Antibody variants against the carrier domain of cpsA

Target, the carrier domain of the non-canonical nonribosomal peptide synthetase cpsA from Aspergillus campestris: QDASTTISRLRKIWHSVLPGCSRHIEDGDTFHALGGTSLQAAMLLIRMKREFSVELTAVMVYEQFTLAQMARYVDEGG

Starting antibody Fv: VH: EVTLKESGPALVKPTQTLTLTCTFSGFDESEGHPAAGWIRQPPGKALEWLANILIFSMQSYNPSLKNRLTISKDTSKNQVVLTMTNMDPVDTATYYCARYYNRTFPVWGQGTMVTVSS VL: DIQMTQSPSSLSASVGDRVTITCLASEDIDKNLAWYQQKPGKAPKLLIYAASSLASGVPSRFSGSGSGTDYTLTISSLQPEDFATYYCQQHRRYPLTFGGGTKVEIK

Co-folded model of the target and the binder:
Amino acid sequence: QDASTTISRLRKIWHSVLPGCSRHIEDGDTFHALGGTSLQAAMLLIRMKREFSVELTAVMVYEQFTLAQMARYVDEGG
Amino acid sequence: EVTLKESGPALVKPTQTLTLTCTFSGFDESEGHPAAGWIRQPPGKALEWLANILIFSMQSYNPSLKNRLTISKDTSKNQVVLTMTNMDPVDTATYYCARYYNRTFPVWGQGTMVTVSS
Amino acid sequence: DIQMTQSPSSLSASVGDRVTITCLASEDIDKNLAWYQQKPGKAPKLLIYAASSLASGVPSRFSGSGSGTDYTLTISSLQPEDFATYYCQQHRRYPLTFGGGTKVEIK
């Protein structure tokens, strides 16, 4: 419905910060499992604050959240 | 459709600890427990936000009350619990739990009146 | 903390009147403003979020507008069931804060 749904927008952002990931990023993927480094997680945090006005820690991004869970955190509003 | 119901004591003595429970129903458990908040309203006065609990039990508190409040969730019982220490007569209010979404409160419980007096 | 000032504190109007309630934020809240309706003895009900977006099931006679620090709730044609107290709430940043309320009475 909304072409800019949070999870759709977030999937694109994850792809942009993970240049080594050529496959489709699934709702249940974590950033670490996709080979994301701590530097790439920091880049993601900057994008998250800019795009969605939410604050996250590197631990939340790198180890705790699947793509879908991160989208849910954004939708709640942080 | 998500519904919420508050439970707890109607009367609390000064200095005692208040424990309030909010029970959620009607949500899709496969998507996890909804984010929730607590808001209070003294008789005839404005609404005051107290605390939120989000995904992974991430908590936010009204800083004016932070040292007195604890919010937690028990997903096995579909409950969110608010504890408020050192109650005072000025804390007399109706306490509401509400679903927290998009930084607003789209669904509220009926509220529970808590009176603090000797 | 962002302070929210509502005006008027109360008003009386006739069925069919256009009613306007205002909410002033102490700093720019970038349209992060919600409106709630509360009837006596009942919980608040979300009417509007993001300054102008109607919540599900809310009649179209309710509308919101504003930007920066100044926000307005309008009821285009007041109905008997609109007797209530209305609260604004900023959702720009923590702590979430509410206005003092506006009581609307039907003449």
């Amino acid at each position: 419905q909304d072409a800019s749904t949070t999870i759709s927008r977030l999937r694109k952002i994850w792809h942009s910060v993970l240049p080594g990931c050529s496959r489709h990023i699934e709702d249940g993927d974590t950033f670490h499992a996709l080979g994301g480094t701590s530097l790439q997680a920091a880049m993601l945090l900057i994008r998250m604050k800019r795009e969605f006005s939410v604050e996250l820690t590197a631990v939340m991004v790198y180890e705790q959240f699947t793509l879908a869970q991160m989208a849910r955190y954004v939708d709640e509003g942080g | 459709e998500v519904t919420l119901k508050e439970s707890g004591p109607a009367l609390v003595k000064p200095t005692q600890t208040l424990t309030l429970t909010c029970t959620f129903s009607g949500f899709d458990e496969s998507e996890g427990h909804p984010a929730a908040g607590w808001i209070r309203q003294p008789p005839g006065k404005a609404l005051e936000w107290l605390a939120n609990i989000l995904i992974f039990s991430m908590q936010s508190y009204n800083p004016s009350l932070k040292n007195r409040l604890t919010i937690s969730k028990d997903t096995s019982k579909n409950q969110v619990v608010l504890t408020m220490t050192n109650m005072d007569p000025v804390d007399t209010a109706t306490y509401y739990c509400a679903r927290y979404y998009n930084r607003t409160f789209p669904v509220w419980g009926q509220g529970t009146m808590v009176t603090v007096s000797s | 903390d962002i302070q929210m000032t509502q005006s008027p504190s109360s008003l009386s109007a006739s069925v069919g009147d256009r009613v306007t309630i205002t909410c002033l934020a102490s700093e720019d809240i970038d349209k992060n403003l919600a409106w709630y309706q509360q009837k006596p003895g009942k919980a608040p009900k979300l009417l509007i979020y993001a300054a102008s977006s109607l919540a599900s099931g809310v009649p179209s006679r309710f509308s919101g507008s504003g930007s920066g620090t100044d926000y307005t709730l309008t009821i285009s044609s007041l109905q008997p069931e609109d007797f209530a107290t209305y609260y604004c709430q900023q959702h720009r940043r923590y702590p979430l804060t509410f206005g003092g309320g506006t009581k609307v009475e039907i003449k």

The target site comprises helical residues M60, Q64, Q69, R72, Y73, D75 and E76, and loop residues S53, V54, E55, F65, G77 and G78. Antibody residues carry the prefix VH or VL, target residues carry none, and numbering is sequential along each chain. All structures and changes in binding are computed, and none has been checked by experiment. Each design is compared with the incumbent, the best so far.

Problem. What does VH E31->Y do in CDR-H1?

Solution. It is predicted to be tolerated, and the starting design stays the incumbent. VH E31 hydrogen-bonds to R72 through its backbone, which may explain why the side chain matters little. The tyrosine cannot be placed reliably.

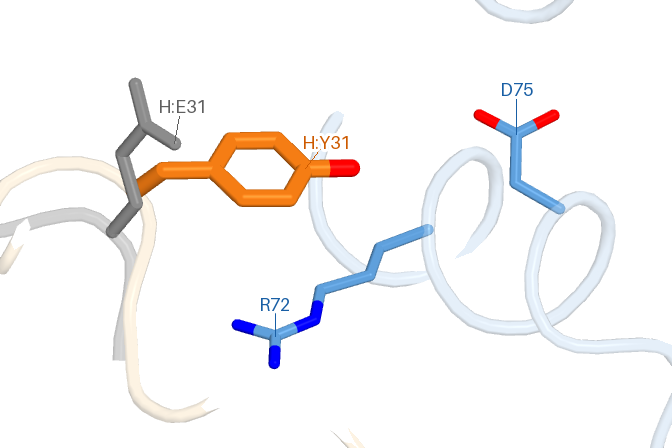
VH E31->Y near R72 and D75, with the old side chain gray, the new one orange and target residues blue. Dashes in these pictures mark polar contacts in a single prediction; some don't hold up in repeat predictions, and the text doesn't count them.

Problem. How do VH I55->F in CDR-H2 and VH N102->Y in CDR-H3 fare together?

Solution. They give a predicted loss and are dropped. VH I55 lies against F65, Q69, R72 and Y73, while VH N102 forms backbone hydrogen bonds with D75 and E76. The larger rings may crowd these contacts, but their positions are uncertain and neither can be blamed alone.

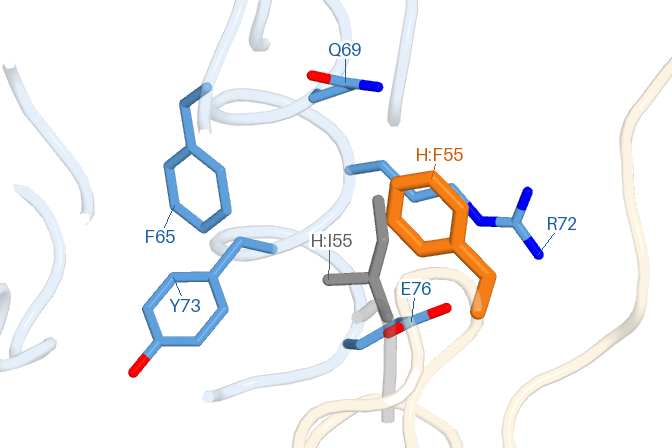
VH I55->F with F65, Q69, R72, Y73 and E76.

Problem. What follows from VH Y101->Q in CDR-H3?

Solution. The modelled interaction gets weaker, so tyrosine stays. Its ring rests on D75, and glutamine has no dependable pose. Losing that contact is a possible cause, but this does not establish that a ring is required.

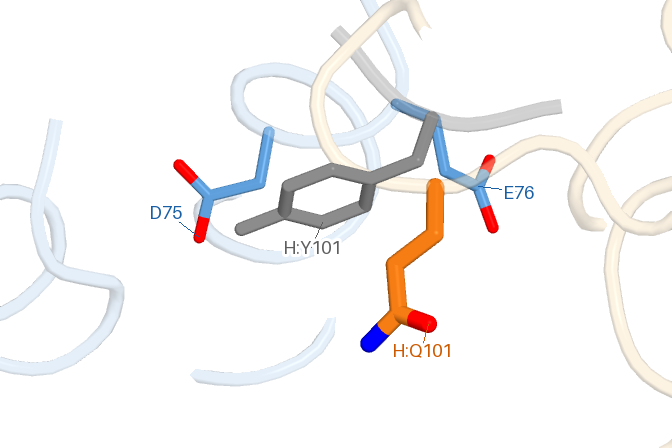
VH Y101->Q beside D75 and E76.

Problem. What is the effect of VH M58->I in CDR-H2?

Solution. Predicted binding is about the same, and the incumbent stands. Both hydrophobic side chains touch M60, F65 and Y73. Nearby contacts shift, with VH R103 gaining a hydrogen bond to the G78 backbone as VL Y94 loses one.

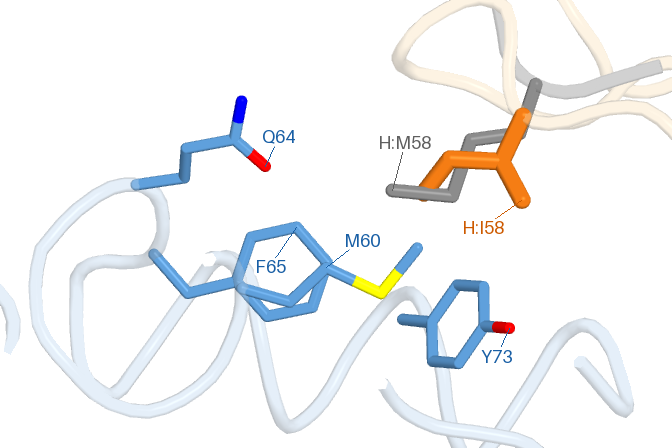
VH M58->I with M60, Q64, F65 and Y73.

Problem. What happens with VH Y100->V in CDR-H3?

Solution. The modelled interface improves, and valine is carried forward. Tyrosine hydrogen-bonds to the G78 backbone, whereas valine only grazes E76. Elsewhere, VL R92 gains a hydrogen bond to S53, VL Y94 gains one to the G77 backbone and VH I55 packs against E76, while some CDR-H2 packing on F65 and G78 disappears. The smaller residue may let the neighboring loops settle differently.

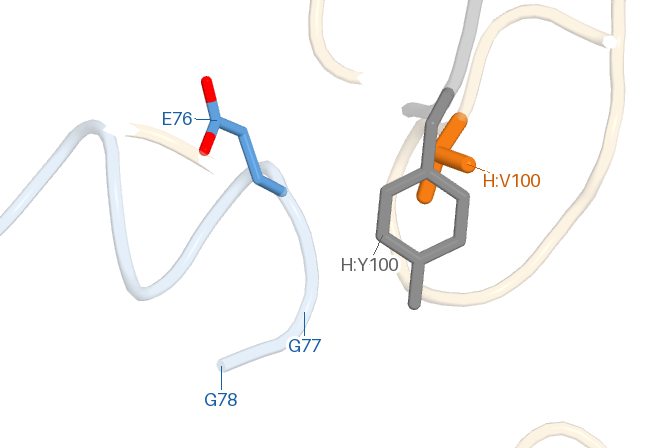
VH Y100->V near E76, G77 and G78.

Problem. How does CDR-H2 respond to VH L54->D?

Solution. The predicted loss is large, and leucine remains. It sits against Y73 and E76. Aspartate cannot be positioned with confidence, but it probably sacrifices nonpolar contact and brings a negative charge close to acidic E76.

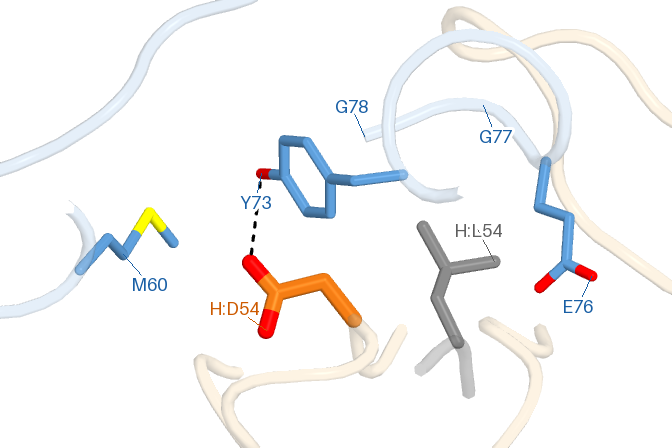
VH L54->D with M60, Y73, E76, G77 and G78.

Problem. What about VH I55->R, one residue along?

Solution. This mutation is predicted to be very damaging and is discarded. Isoleucine nestles among Q69, R72, Y73 and E76, with its backbone hydrogen-bonded to E76. Arginine's placement is unresolved, though a long cation seems ill suited to a snug spot beside R72.

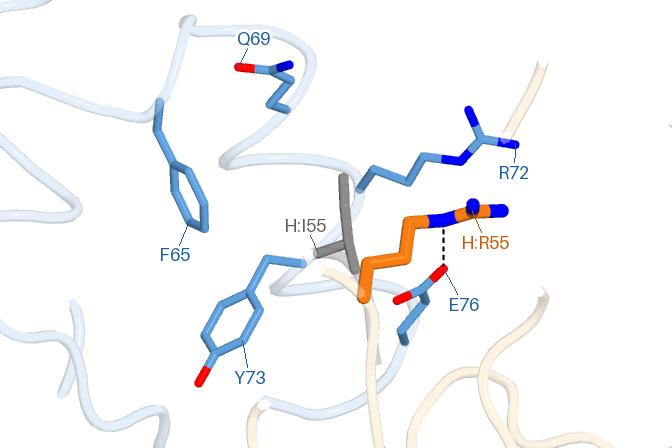
VH I55->R with F65, Q69, R72, Y73 and E76.

Problem. What does VH F56->T do in the same loop?

Solution. The modelled interface deteriorates sharply, so phenylalanine is kept. Its ring covers F65 and Q69. Threonine has no reliable pose and may be too short and polar to cover that surface.

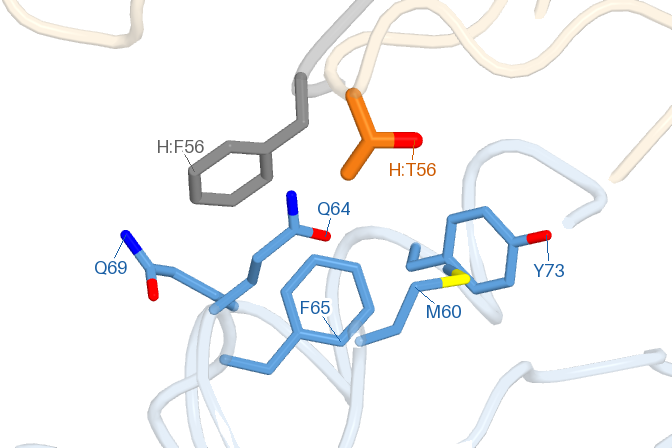
VH F56->T with M60, Q64, F65, Q69 and Y73.

Problem. How does VH S60->K in CDR-H2 compare?

Solution. It is predicted to strengthen binding and joins the incumbent. Serine makes no lasting contact with the target. Lysine hydrogen-bonds to Y73 and the G78 backbone and also leans on G78, so its longer reach is the likely benefit.

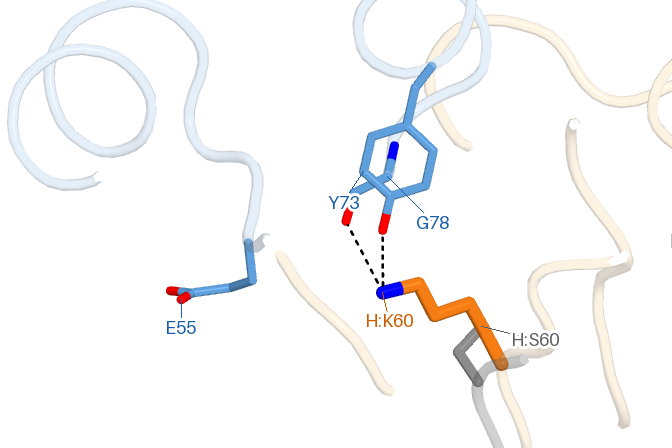
VH S60->K near E55, Y73 and G78.

Problem. What comes of VL Y94->S in CDR-L3?

Solution. The result is a predicted loss, and tyrosine stays. Its hydroxyl bonds to the G77 backbone. Serine also has a hydroxyl but keeps no stable contact, presumably because it cannot span the gap.

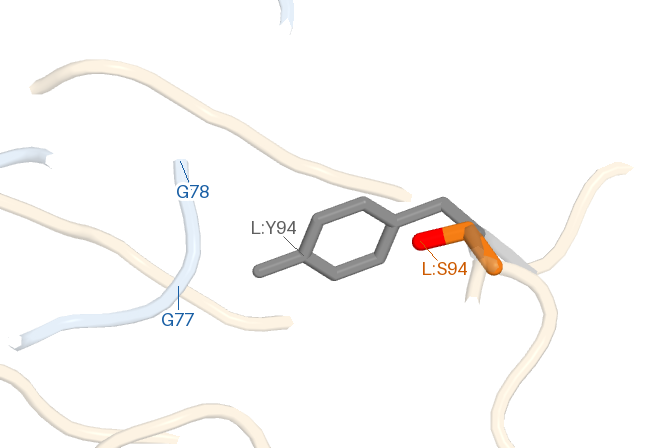
VL Y94->S beside G77 and G78.

Problem. What if CDR-H3 takes both VH Y101->R and VH R103->L?

Solution. The modelled interaction gets much weaker, and neither is kept. VH Y101 touches D75, while the VH R103 side chain hydrogen-bonds to the backbones of S53 and G77. A leucine side chain cannot make those bonds, which is a plausible cause. However, both new residues are uncertainly placed and their effects are not separated.

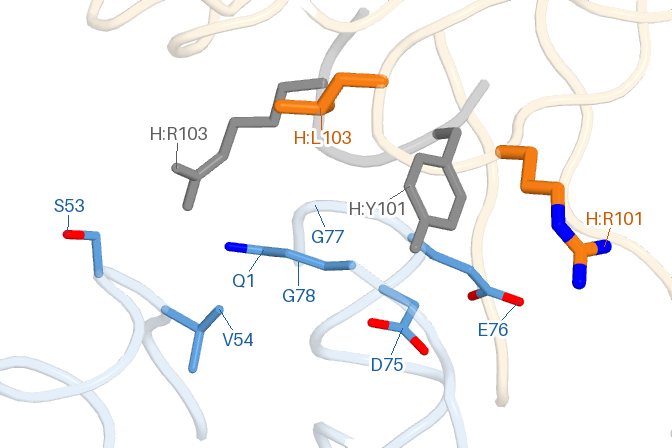
VH Y101->R and VH R103->L with target residues including S53, D75, E76 and G77.

Problem. How does VH F56->L fare?

Solution. It brings a predicted gain and is carried forward. Leucine contacts F65 and Q69 just as phenylalanine does, while VH K60 trades its hydrogen bond to G78 for a salt bridge with E55. Taken with the threonine result, this suggests that the position needs hydrophobic bulk but not an aromatic ring.

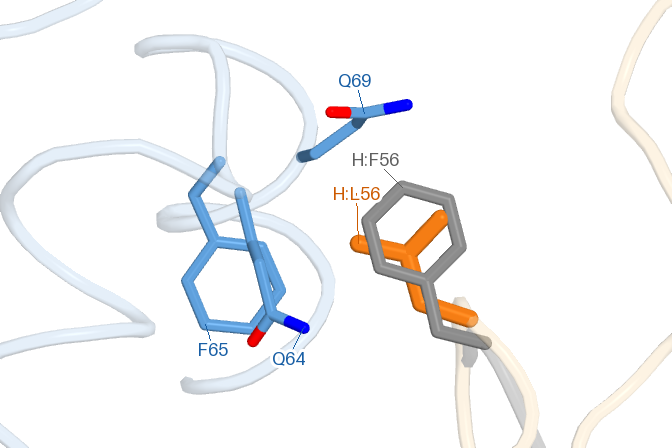
VH F56->L with Q64, F65 and Q69.

Problem. What do VH I55->Y and VH M58->W do together?

Solution. They are predicted to weaken binding greatly, leaving the incumbent in place. VH Y55 keeps the backbone bond to E76 and contact with R72, but loses isoleucine's packing against Q69, Y73 and E76. VH W58 adds F65 to methionine's contacts with M60 and Y73. A poor fit at VH position 55 would agree with the earlier designs, although tryptophan may also contribute.

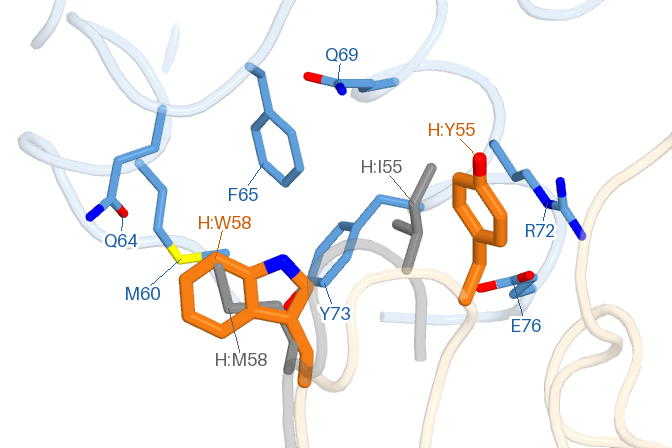
VH I55->Y and VH M58->W with M60, Q64, F65, Q69, R72, Y73 and E76.

Problem. What results from pairing VH M58->I with VH Y101->N?

Solution. The pair is predicted to be advantageous, and both enter the incumbent. VH I58 keeps Y73 and exchanges M60 for F65. VH N101 only brushes D75 and E76, where tyrosine rested on D75. These contacts do not clearly explain the gain. VH M58->I alone was neutral on an earlier incumbent, so the credit stays with the pair.

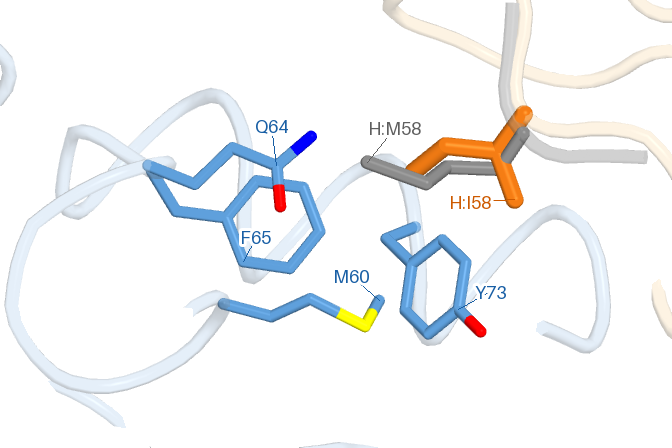
VH M58->I near M60, Q64, F65 and Y73.

Problem. What does VH N101->E change?

Solution. Predicted binding holds about level, and asparagine is retained. Both residues merely skim D75 and E76, perhaps too lightly for the added negative charge to matter.

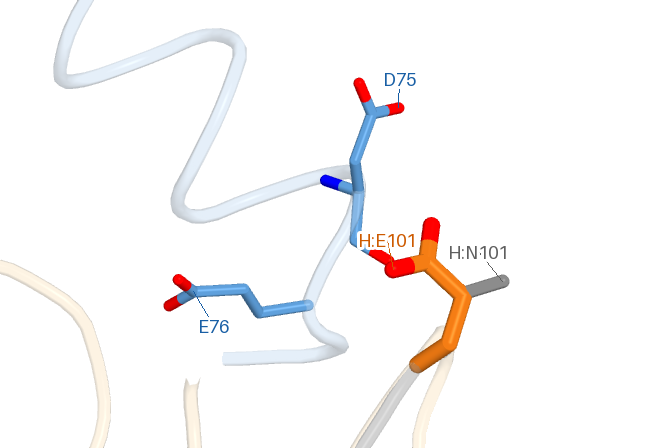
VH N101->E beside D75 and E76.

Problem. What is the effect of VH I55->V?

Solution. It is predicted to be tolerated, with no advantage, so isoleucine stays. Valine preserves the packing against Q69, R72, Y73 and E76 and the backbone bond to E76. A compact, branched side chain appears sufficient here.

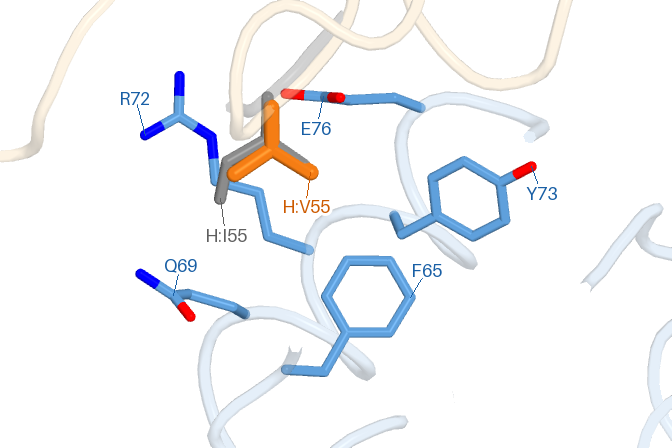
VH I55->V with F65, Q69, R72, Y73 and E76.

The best design carries VH F56->L, VH M58->I, VH S60->K, VH Y100->V and VH Y101->N. It shows a large predicted gain over the start, and its interface is modelled with confidence.

Final design: VH: EVTLKESGPALVKPTQTLTLTCTFSGFDESEGHPAAGWIRQPPGKALEWLANILILSIQKYNPSLKNRLTISKDTSKNQVVLTMTNMDPVDTATYYCARVNNRTFPVWGQGTMVTVSS VL: DIQMTQSPSSLSASVGDRVTITCLASEDIDKNLAWYQQKPGKAPKLLIYAASSLASGVPSRFSGSGSGTDYTLTISSLQPEDFATYYCQQHRRYPLTFGGGTKVEIK

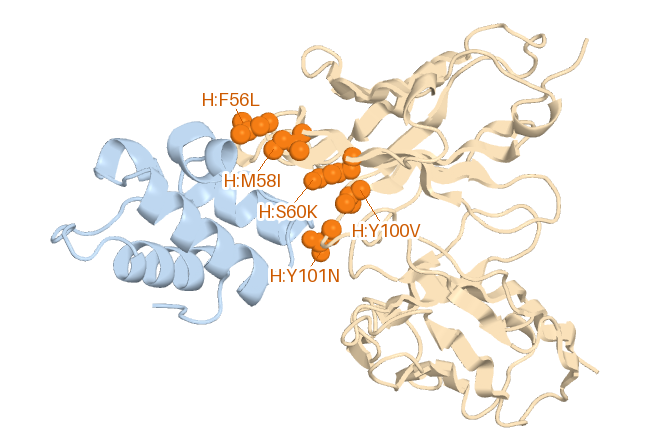
The final complex, with the target pale blue, the antibody pale orange and side chains that differ from the start as orange spheres.

Against this target, the predictions favor a hydrophobic CDR-H2 of moderate bulk over F65, Q69, Y73 and E76. That means leucine at VH 54 and VH 56, isoleucine or valine at VH 55, and isoleucine or methionine at VH 58. Around this patch they favor long polar side chains: VH K60 reaches E55 and Y73, VH R103 reaches the backbones of S53, G77 and G78, VL R92 reaches S53, and VL Y94 reaches the G77 backbone.

Backbone hydrogen bonds from VH E31 and VH H33 to R72, and from VH N102 to D75 and E76, complete the modelled interface. Valine is preferred to tyrosine at VH 100. In the final setting VH 101 accepts asparagine or glutamate, although glutamine fares worse than tyrosine in the starting one.

The predictions argue against aspartate at VH 54, arginine at VH 55, and short polar residues at VH 56 or VL 94. Aromatic rings at VH 55 and removal of VH R103 also look unfavorable, though that evidence comes only from paired mutations.